User: The target is muconolactone delta-isomerase from Nocardiaceae, and the binder is a nanobody, numbered sequentially along its chain.
Target sequence: MKFLVTGTFVPEADHETHMDAERRRVRELKEQGVLEQAFRRADRTGAYLIVDAPSITDVEKAIATLPFVETGIMEADIEEIESLDFIWAS
Starting nanobody: QVQLVESGGGLVQAGGSLRLSCAASGSISRIYSMGWYRQAPGKQREVVATSNSYGITYYADSVKGRFTISRDNDKNTVDLQMNNLKPEDTADYYCRAGISDGGGPREDYWGQGTQVTVSS

A model of the two together, with the target as the first chain:
């Protein structure tokens, strides 16, 4: 199943302190095949993650291991999504 | 609309305690987190403590061990118990919440603030 995770920092959060740890954990999730793709908002207020997992509970477990979530400075929303690639895939 | 209403500020001697309370009301679909911020004169607003919907709490280093944040999800309230207060804790304290109202996107909501003054 595929999920869109939308993360937004709480106001005035010092996320720079946690950036190196966040990037290491993001890399690990990518290598594990959990994270398909990640995007940072251009205004740097948060991120979008495309996650492959068997259930929303598994997504919750995975994102709970991200330092920004573990420290409580990022608010996350999780929505199940489906690919529309069938539109251009013959 | 969503409103945040704060209470509990005041004047206290150093070493004393205060409890701040904040209640969210209105058309609330989801509360992502609630927390407390403060701003002293001439300084930038800073985060004091937050509590998210998973029960994860964050504290600024300057308040760890002295302040305790707690939520009541049934009442949509967040409290800040402030113990062993110091003059440097003097500030305007603001409740903030990340809320989706009426099924819309998550947005920031702020209270009007309550003054805490800690005298030597």
């Amino acid at each position: 199943m595929k999920f869109l995770v939308t993360g937004t920092f709480v106001p005035e959060a010092d996320h720079e302190t946690h950036m190196d740890a966040e990037r290491r954990r993001v890399r690990e999730l990518k290598e594990q095949g959990v994270l398909e793709q990640a995007f940072r908002r251009a205004d740097r207020t948060g991120a979008y993650l495309i996650v492959d997992a068997p259930s929303i509970t598994d997504v919750e477990k995975a994102i709970a291991t991200l330092p920004f979530v573990e420290t409580g400075i990022m608010e996350a929303d999780i929505e199940e999504i489906e690919s529309l690639d069938f539109i251009w895939a013959s | 609309q969503v409103q945040l209403v704060e209470s509990g500020g005041g004047l206290v001697q150093a070493g004393g305690s205060l409890r701040l309370s904040c209640a969210a009301s209105g058309s609330i679909s989801r509360i992502y987190s609630m927390g407390w911020y403060r701003q002293a004169p001439g300084k930038q607003r800073e985060v004091v403590a937050t509590s998210n919907s998973y029960g994860i709490t964050y504290y600024a280093d300057s308040v760890k061990g002295r302040f305790t944040i707690s939520r009541d999800n049934d009442k949509n309230t967040v409290d800040l118990q402030m113990n062993n207060l110091k003059p440097e804790d003097t500030a305007d304290y603001y409740c903030r919440a990340g809320i989706s109202d009426g099924g819309g996107p998550r947005e920031d909501y702020w209270g009007q603030g309550t003054q805490v003054t800690v005298s030597s």
What does the site look like?

Reply: All structures and binding effects here come from computation, not experiment. The site includes an acidic strand stretch (E75, A76, D77), loops at V10 to A13 and G72 to I73, and helical residues from E60 to T71. The binder's R30 pairs with target D77, its R96 and R106 with E75, and its R45 with E12, while its Y37 and W110 rest against P11.

User: Binder R30 in CDR1 also hydrogen-bonds to the target's A76 backbone, and N52 in CDR2 grazes V69 and G72. If R30->W/N52->I were made, would binding suffer?

Reply: Yes, predicted binding would suffer badly, with no reliable placement on the target. Losing the charge pair or fitting in greasier side chains may be responsible, but the edits cannot be separated.

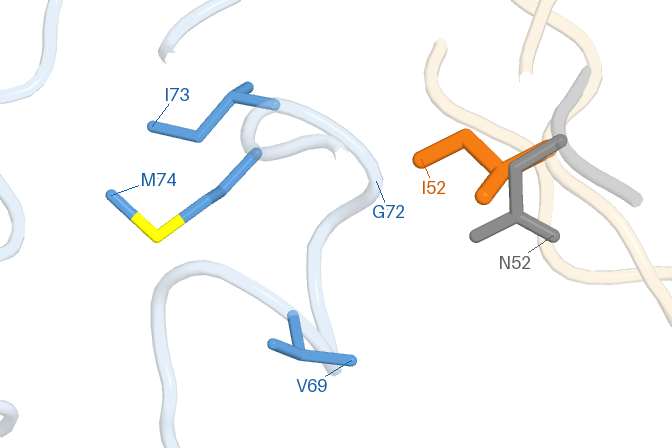
N52->I laid onto the earlier pose near target V69 and G72 to M74, with the old side chain gray, the new one orange and the target blue. In every panel, a dashed line is a polar contact in that particular model; a bond that most other predictions lack is treated as absent in the text.

User: Binder T50 in CDR2 hydrogen-bonds to the target's G72 backbone. What is the expected outcome of T50->F?

Reply: Probably improved binding, making this the current lead. The ring lies against target V10, G72 and I73. That nonpolar contact seems to outweigh losing the backbone bonds from binder positions 50 and 30.

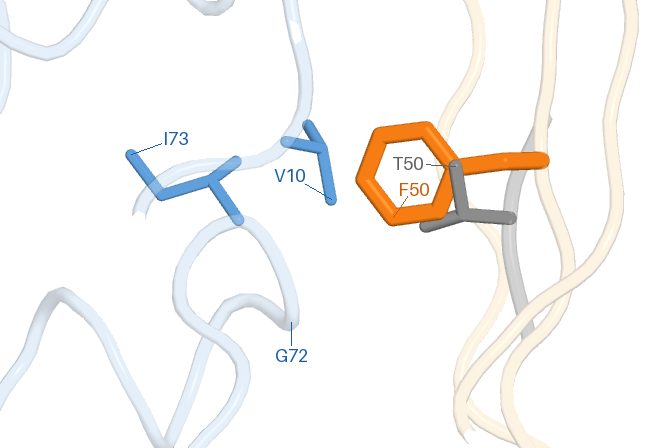
T50->F beside target V10, G72 and I73.

User: Binder R30 pairs with D77, Y32 lies along E75 and D77 and hydrogen-bonds to the latter, I56 brushes V69 to G72, and D108 touches P11 near E75. Say we engineered R30->L/Y32->E/I56->A/D108->E. Gain, loss, or no real change?

Reply: A large predicted loss, with no dependable pose. Removing a positive charge and adding a negative one beside the acidic strand is a plausible cause, though no edit is isolated.

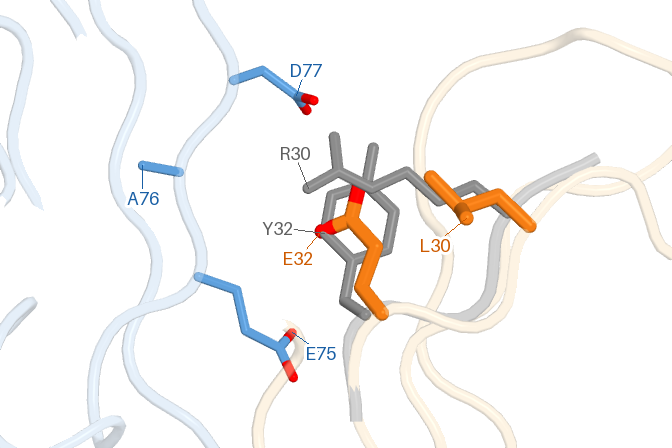
Y32->E and R30->L laid onto the earlier pose by target E75, A76 and D77.

User: Binder S33 in CDR1 hydrogen-bonds to target E75, and D108 in CDR3 sits against P11. Consider S33->P/D108->G. Does it raise, lower, or preserve binding?

Reply: It lowers predicted binding sharply, and the complex becomes uncertain. Proline cannot donate a hydrogen bond to E75, and glycine may loosen CDR3; either could matter.

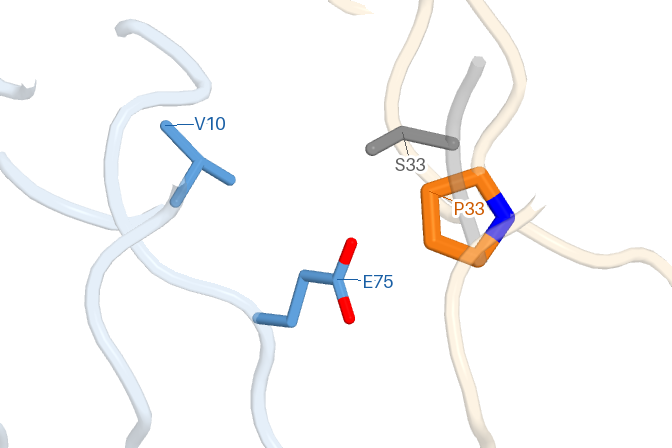
S33->P near target V10 and E75.

User: Binder R30 pairs with D77, N52 skims G72, Y58 contacts I73, and R96 in CDR3 touches V10 and P11 while pairing with E75. Does R30->P/N52->G/Y58->F/R96->Y bind less or more avidly than the current lead?

Reply: Far less avidly in the prediction, which finds no convincing arrangement. Stripping arginines from an acidic site is my suspicion, but the other edits may contribute.

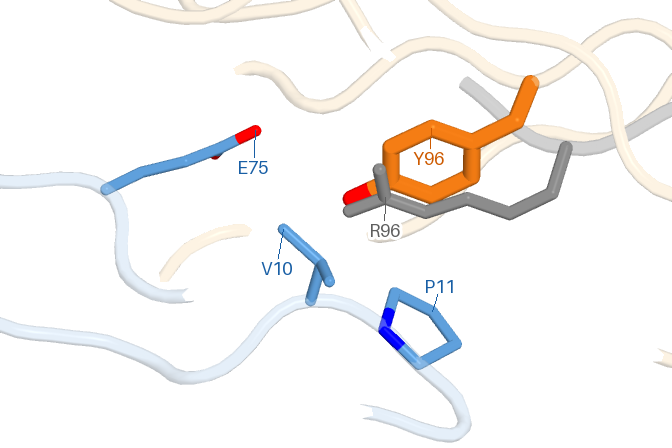
R96->Y near target V10, P11 and E75.

User: Does R30->K alone, at the binder's salt bridge to D77, disrupt association?

Reply: No, predicted association is about the same, and the current lead stays. Lysine keeps the salt bridge, suggesting that either positive side chain serves.

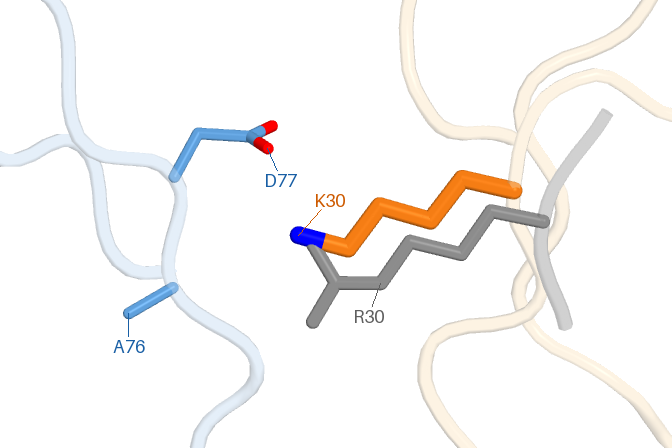
R30->K beside target A76 and D77.

User: Binder Y32 in CDR1 covers target E75 and D77, hydrogen-bonding to D77. If Y32->L were made, would binding suffer?

Reply: Yes, modelled binding would suffer severely, leaving no trustworthy pose. Leucine lacks both the ring and its hydroxyl, and this version of the binder may depend on them to hold the strand.

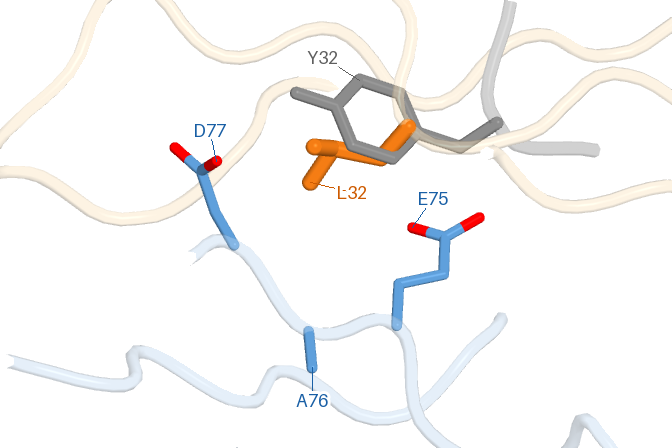
Y32->L by target E75, A76 and D77.

User: Binder R30 pairs with D77, I56 in CDR2 brushes V69 to G72, and S100 and G102 in CDR3 make no lasting contact. What is the expected outcome of R30->K/I56->G/S100->R/G102->R?

Reply: Probably improved binding, and all these edits enter the current lead. R100 now pairs with target D77, K30 only grazes it, G56 stays marginal and R102 finds no steady partner. Binder N52 gains bonds to the V69 and M74 backbones, and S33 a backbone bond to E75. Meanwhile F50 leaves G72 and I73, and R96 loses its E75 salt bridge. Added positive charge may help, but the credit belongs to the set.

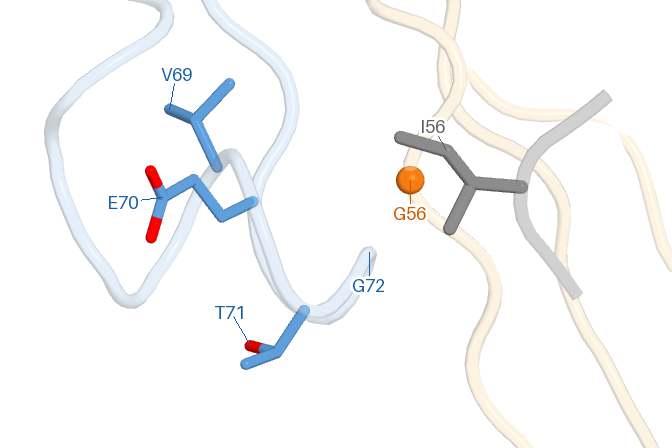
I56->G beside target V69, E70, T71 and G72.

User: Binder K30 grazes D77, Y54 in CDR2 nestles against I63, A64, V69 and A76, G56 skims V69 to G72, and R106 touches T8. Say we engineered K30->D/Y54->N/G56->I/R106->I. Gain or loss?

Reply: A heavy computed loss, without a credible pose. The candidate puts an acid near D77, drops positive charges and offers a small polar residue to a nonpolar patch. Any of these could hurt.

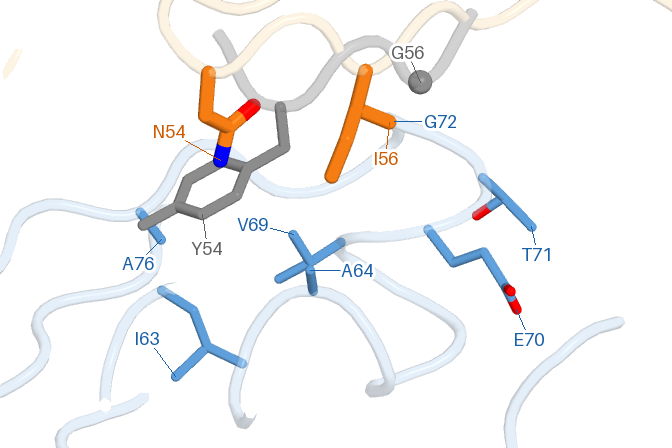
Y54->N and G56->I near target I63, A64, V69 to G72 and A76.

User: Binder Y32 still lies along E75 and D77 with its hydrogen bond, and F50 touches V10. Consider Y32->L/F50->T. Does it raise, lower, or preserve binding?

Reply: It raises predicted binding and becomes the current lead. L32 still covers target E75 and D77, and T50 still meets V10. Binder R96 regains its E75 salt bridge and Y54 reaches E60, although S53 and the S33 backbone lose hydrogen bonds to E75. Since Y32->L fares so poorly earlier, context evidently matters. Perhaps R100 now secures D77, or the smaller residue at 50 lets the binder settle differently.

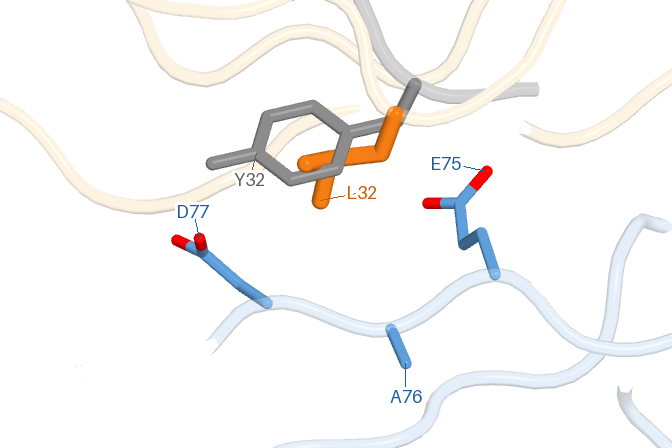
Y32->L against target E75, A76 and D77.

User: Binder L32 spans target E75 and D77. Does the L32->A variant bind less or more avidly than the current lead?

Reply: Less avidly, by the prediction. Alanine keeps the E75 contact but loses D77, so it is probably too short to cover the strand.

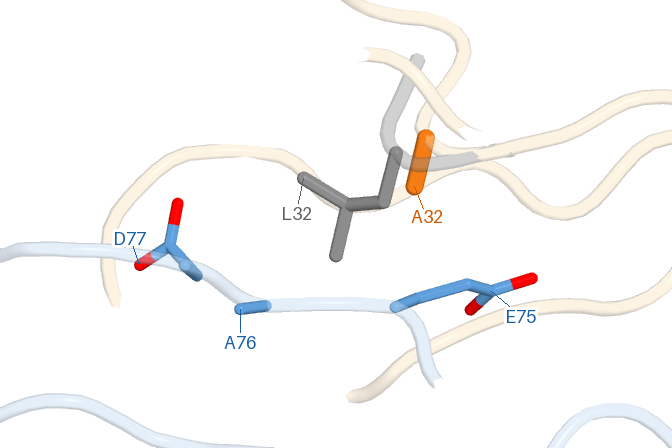
L32->A by target E75, A76 and D77.

User: In the current lead, binder K30 pairs with D77 and T50 touches V10. Does K30->T/T50->R disrupt association?

Reply: Yes, predicted association is strongly disrupted. T30 has no steady partner. R50 reaches target V10 and I73 and bonds to the G72 backbone, but binder Y58 loses G72 and I73. The missing salt bridge, crowding by arginine, or both could explain it.

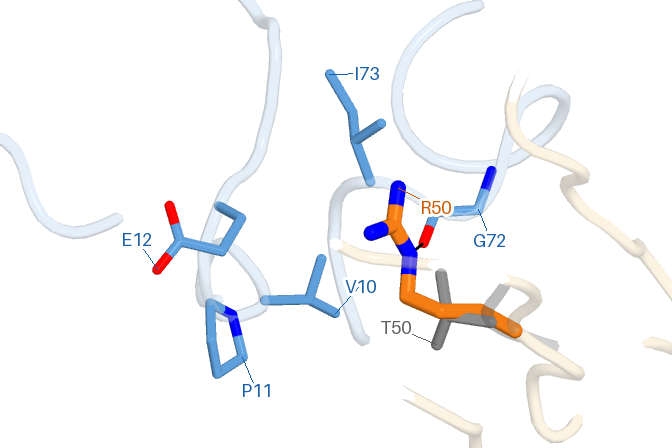
T50->R among target V10, P11, E12, G72 and I73.

User: Binder R96 rests against target P11 and pairs with E75. If R96->N were made, would binding suffer?

Reply: Yes, computed binding would fall a long way. Asparagine keeps P11 but cannot form the salt bridge, while binder S33 loses its E75 hydrogen bond and L32 leaves D77. The long, positive side chain seems to steady its neighbors along the strand.

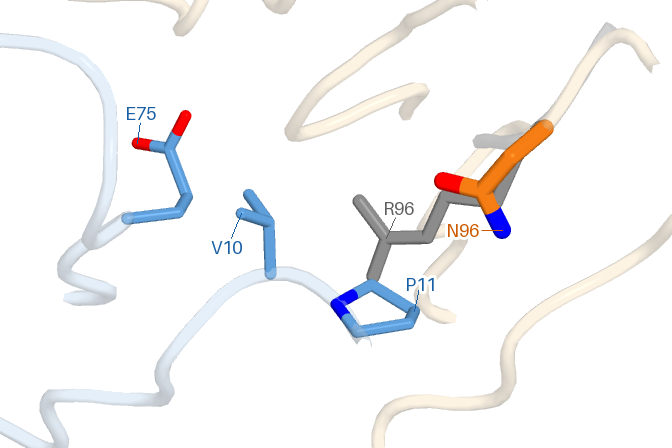
R96->N near target V10, P11 and E75.

User: Binder G98 in CDR3 only skims target E75. What is the expected outcome of G98->P?

Reply: Probably diminished binding. Proline sits against E75, but binder L32 loses that residue and W110 loses P11. The rigid ring may reshape CDR3, costing more than it adds.

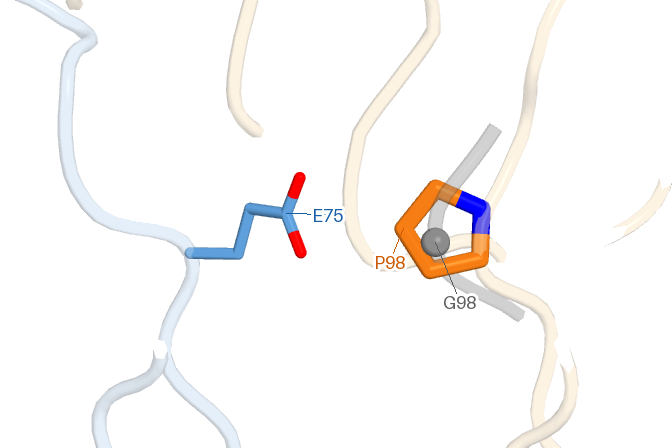
G98->P beside target E75.

User: Binder T50 touches target V10. Say we engineered T50->Y. Gain, loss, or no real change?

Reply: A predicted loss. Tyrosine still meets V10, but binder Y37 loses its hold on P11 and R96 its salt bridge to E75. Phenylalanine helps here in an earlier setting, so size alone is no explanation; the hydroxyl or the changed surroundings may be responsible.

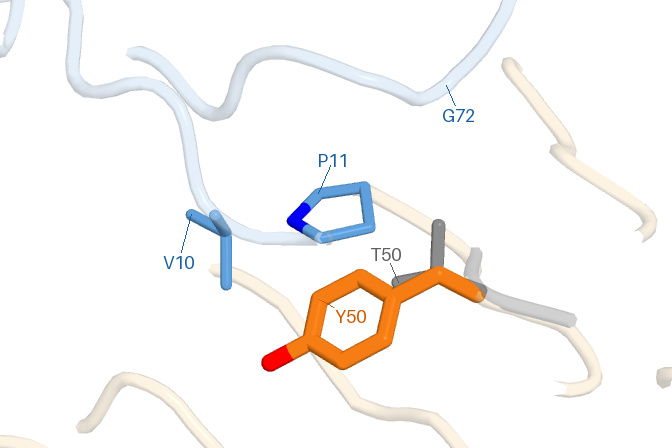
T50->Y near target V10, P11 and G72.

User: Binder Y54 contacts target E60, I63, A64, V69 and A76, and hydrogen-bonds to the A76 backbone. Consider Y54->L. Does it raise, lower, or preserve binding?

Reply: It raises modelled binding, giving a new current lead. Leucine keeps E60, I63 and V69 but gives up A64 and A76, and binder L32 now reaches A76. A compact nonpolar residue may fit the helical patch better and leave room for its neighbor.

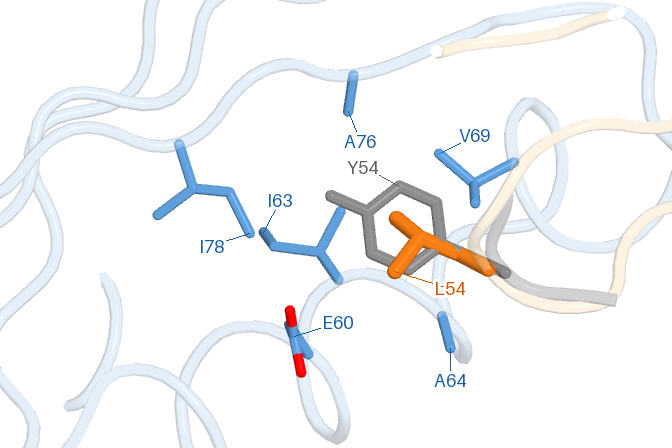
Y54->L among target E60, I63, A64, V69, A76 and I78.

User: Binder L32 now covers target E75, A76 and D77. Does the L32->N variant bind less or more avidly than the current lead?

Reply: Less avidly, the prediction says. Asparagine touches E75 and bonds to the A76 backbone but loses D77. As with alanine, reduced coverage of the strand is the likely cost, and the new bond does not repay it.

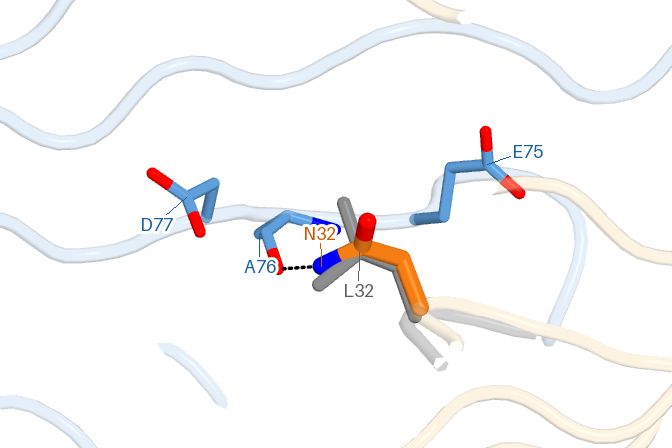
L32->N beside target E75, A76 and D77.

User: Binder R96 still touches P11 and pairs with E75. Does R96->E disrupt association?

Reply: Yes, predicted association is disrupted. Glutamate holds no steady contact, plausibly because target E75 repels it. Binder L32 loses E75 and A76, and Y37 its bond to P11, while K30 finds the I78 backbone and V47 reaches V10 and E12. The contacts do not explain why this drop is milder than asparagine's.

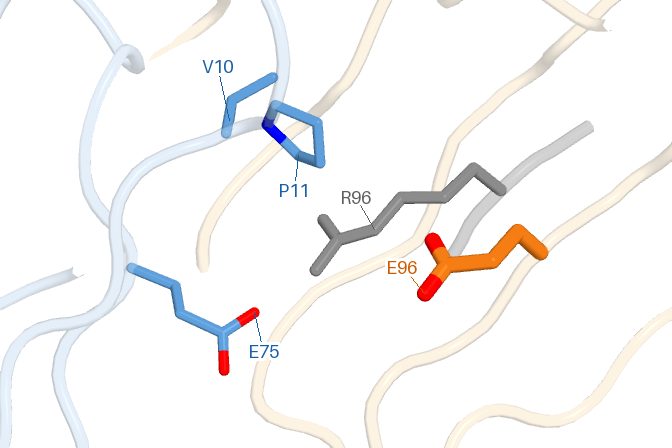
R96->E near target V10, P11 and E75.

User: Binder L32 covers E75 to D77, L54 meets E60, I63 and V69, G98 skims E75, and R102 has no steady partner. If L32->N/L54->F/G98->S/R102->G were made, would binding suffer?

Reply: Yes, predicted binding would suffer greatly. F54 adds target A64, A76 and I78, and S98 hydrogen-bonds to E75, but N32 retains only E75 and G102 stays out of contact. Binder R45 loses its E12 salt bridge and W110 leaves P11. L32->N is unfavorable alone, so it probably contributes; the other shares are unknown.

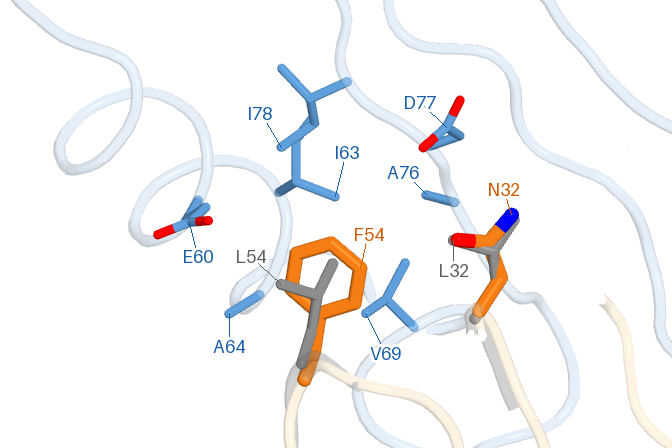
L54->F and L32->N near target E60, I63, A64, V69, A76, D77 and I78.

User: Which design comes out best?

Reply: The current lead, carrying R30->K/Y32->L/Y54->L/I56->G/S100->R/G102->R, with position 50 back at threonine. Its predicted binding is far better than the start's, and its interface is modelled confidently.
Final sequence: QVQLVESGGGLVQAGGSLRLSCAASGSISKILSMGWYRQAPGKQREVVATSNSLGGTYYADSVKGRFTISRDNDKNTVDLQMNNLKPEDTADYYCRAGIRDRGGPREDYWGQGTQVTVSS

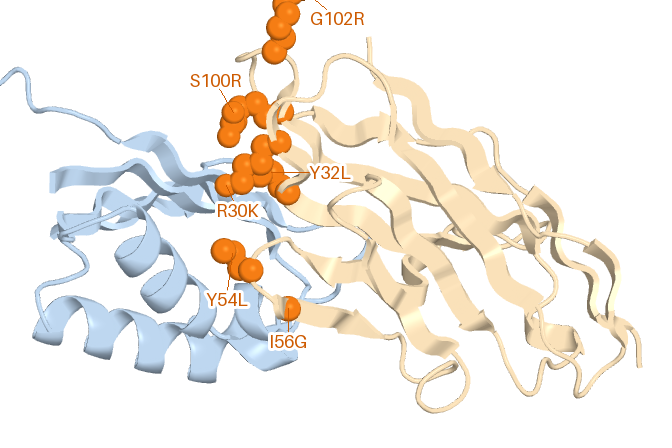
The whole final complex, with the target pale blue, the binder pale orange and side chains that differ from the start as orange spheres.

User: What does this target want from a binder?

Reply: The predictions favor positive charge facing the acidic strand: binder R96 and R106 at target E75, and R100 with a lysine or arginine at 30 near D77. R96 has the clearest individual support. Binder S33 hydrogen-bonds to E75, and N52 to the V69 and M74 backbones.

They also favor moderate nonpolar bulk: leucine at 54 against target I63 and V69, and leucine at 32 across E75 to D77, though the latter succeeds only alongside other edits. Position 50, facing V10, depends on context, with threonine in the best design. Binder Y58 covers G72 and I73, while framework Y37, W110 and R45 hold P11 and E12.

The predictions disfavor asparagine or glutamate at 96, alanine or asparagine at 32, proline at 98 and tyrosine at 50. Candidates that add acids near the strand also fare poorly, and a new contact is often a bad trade when it displaces those around E75 or P11.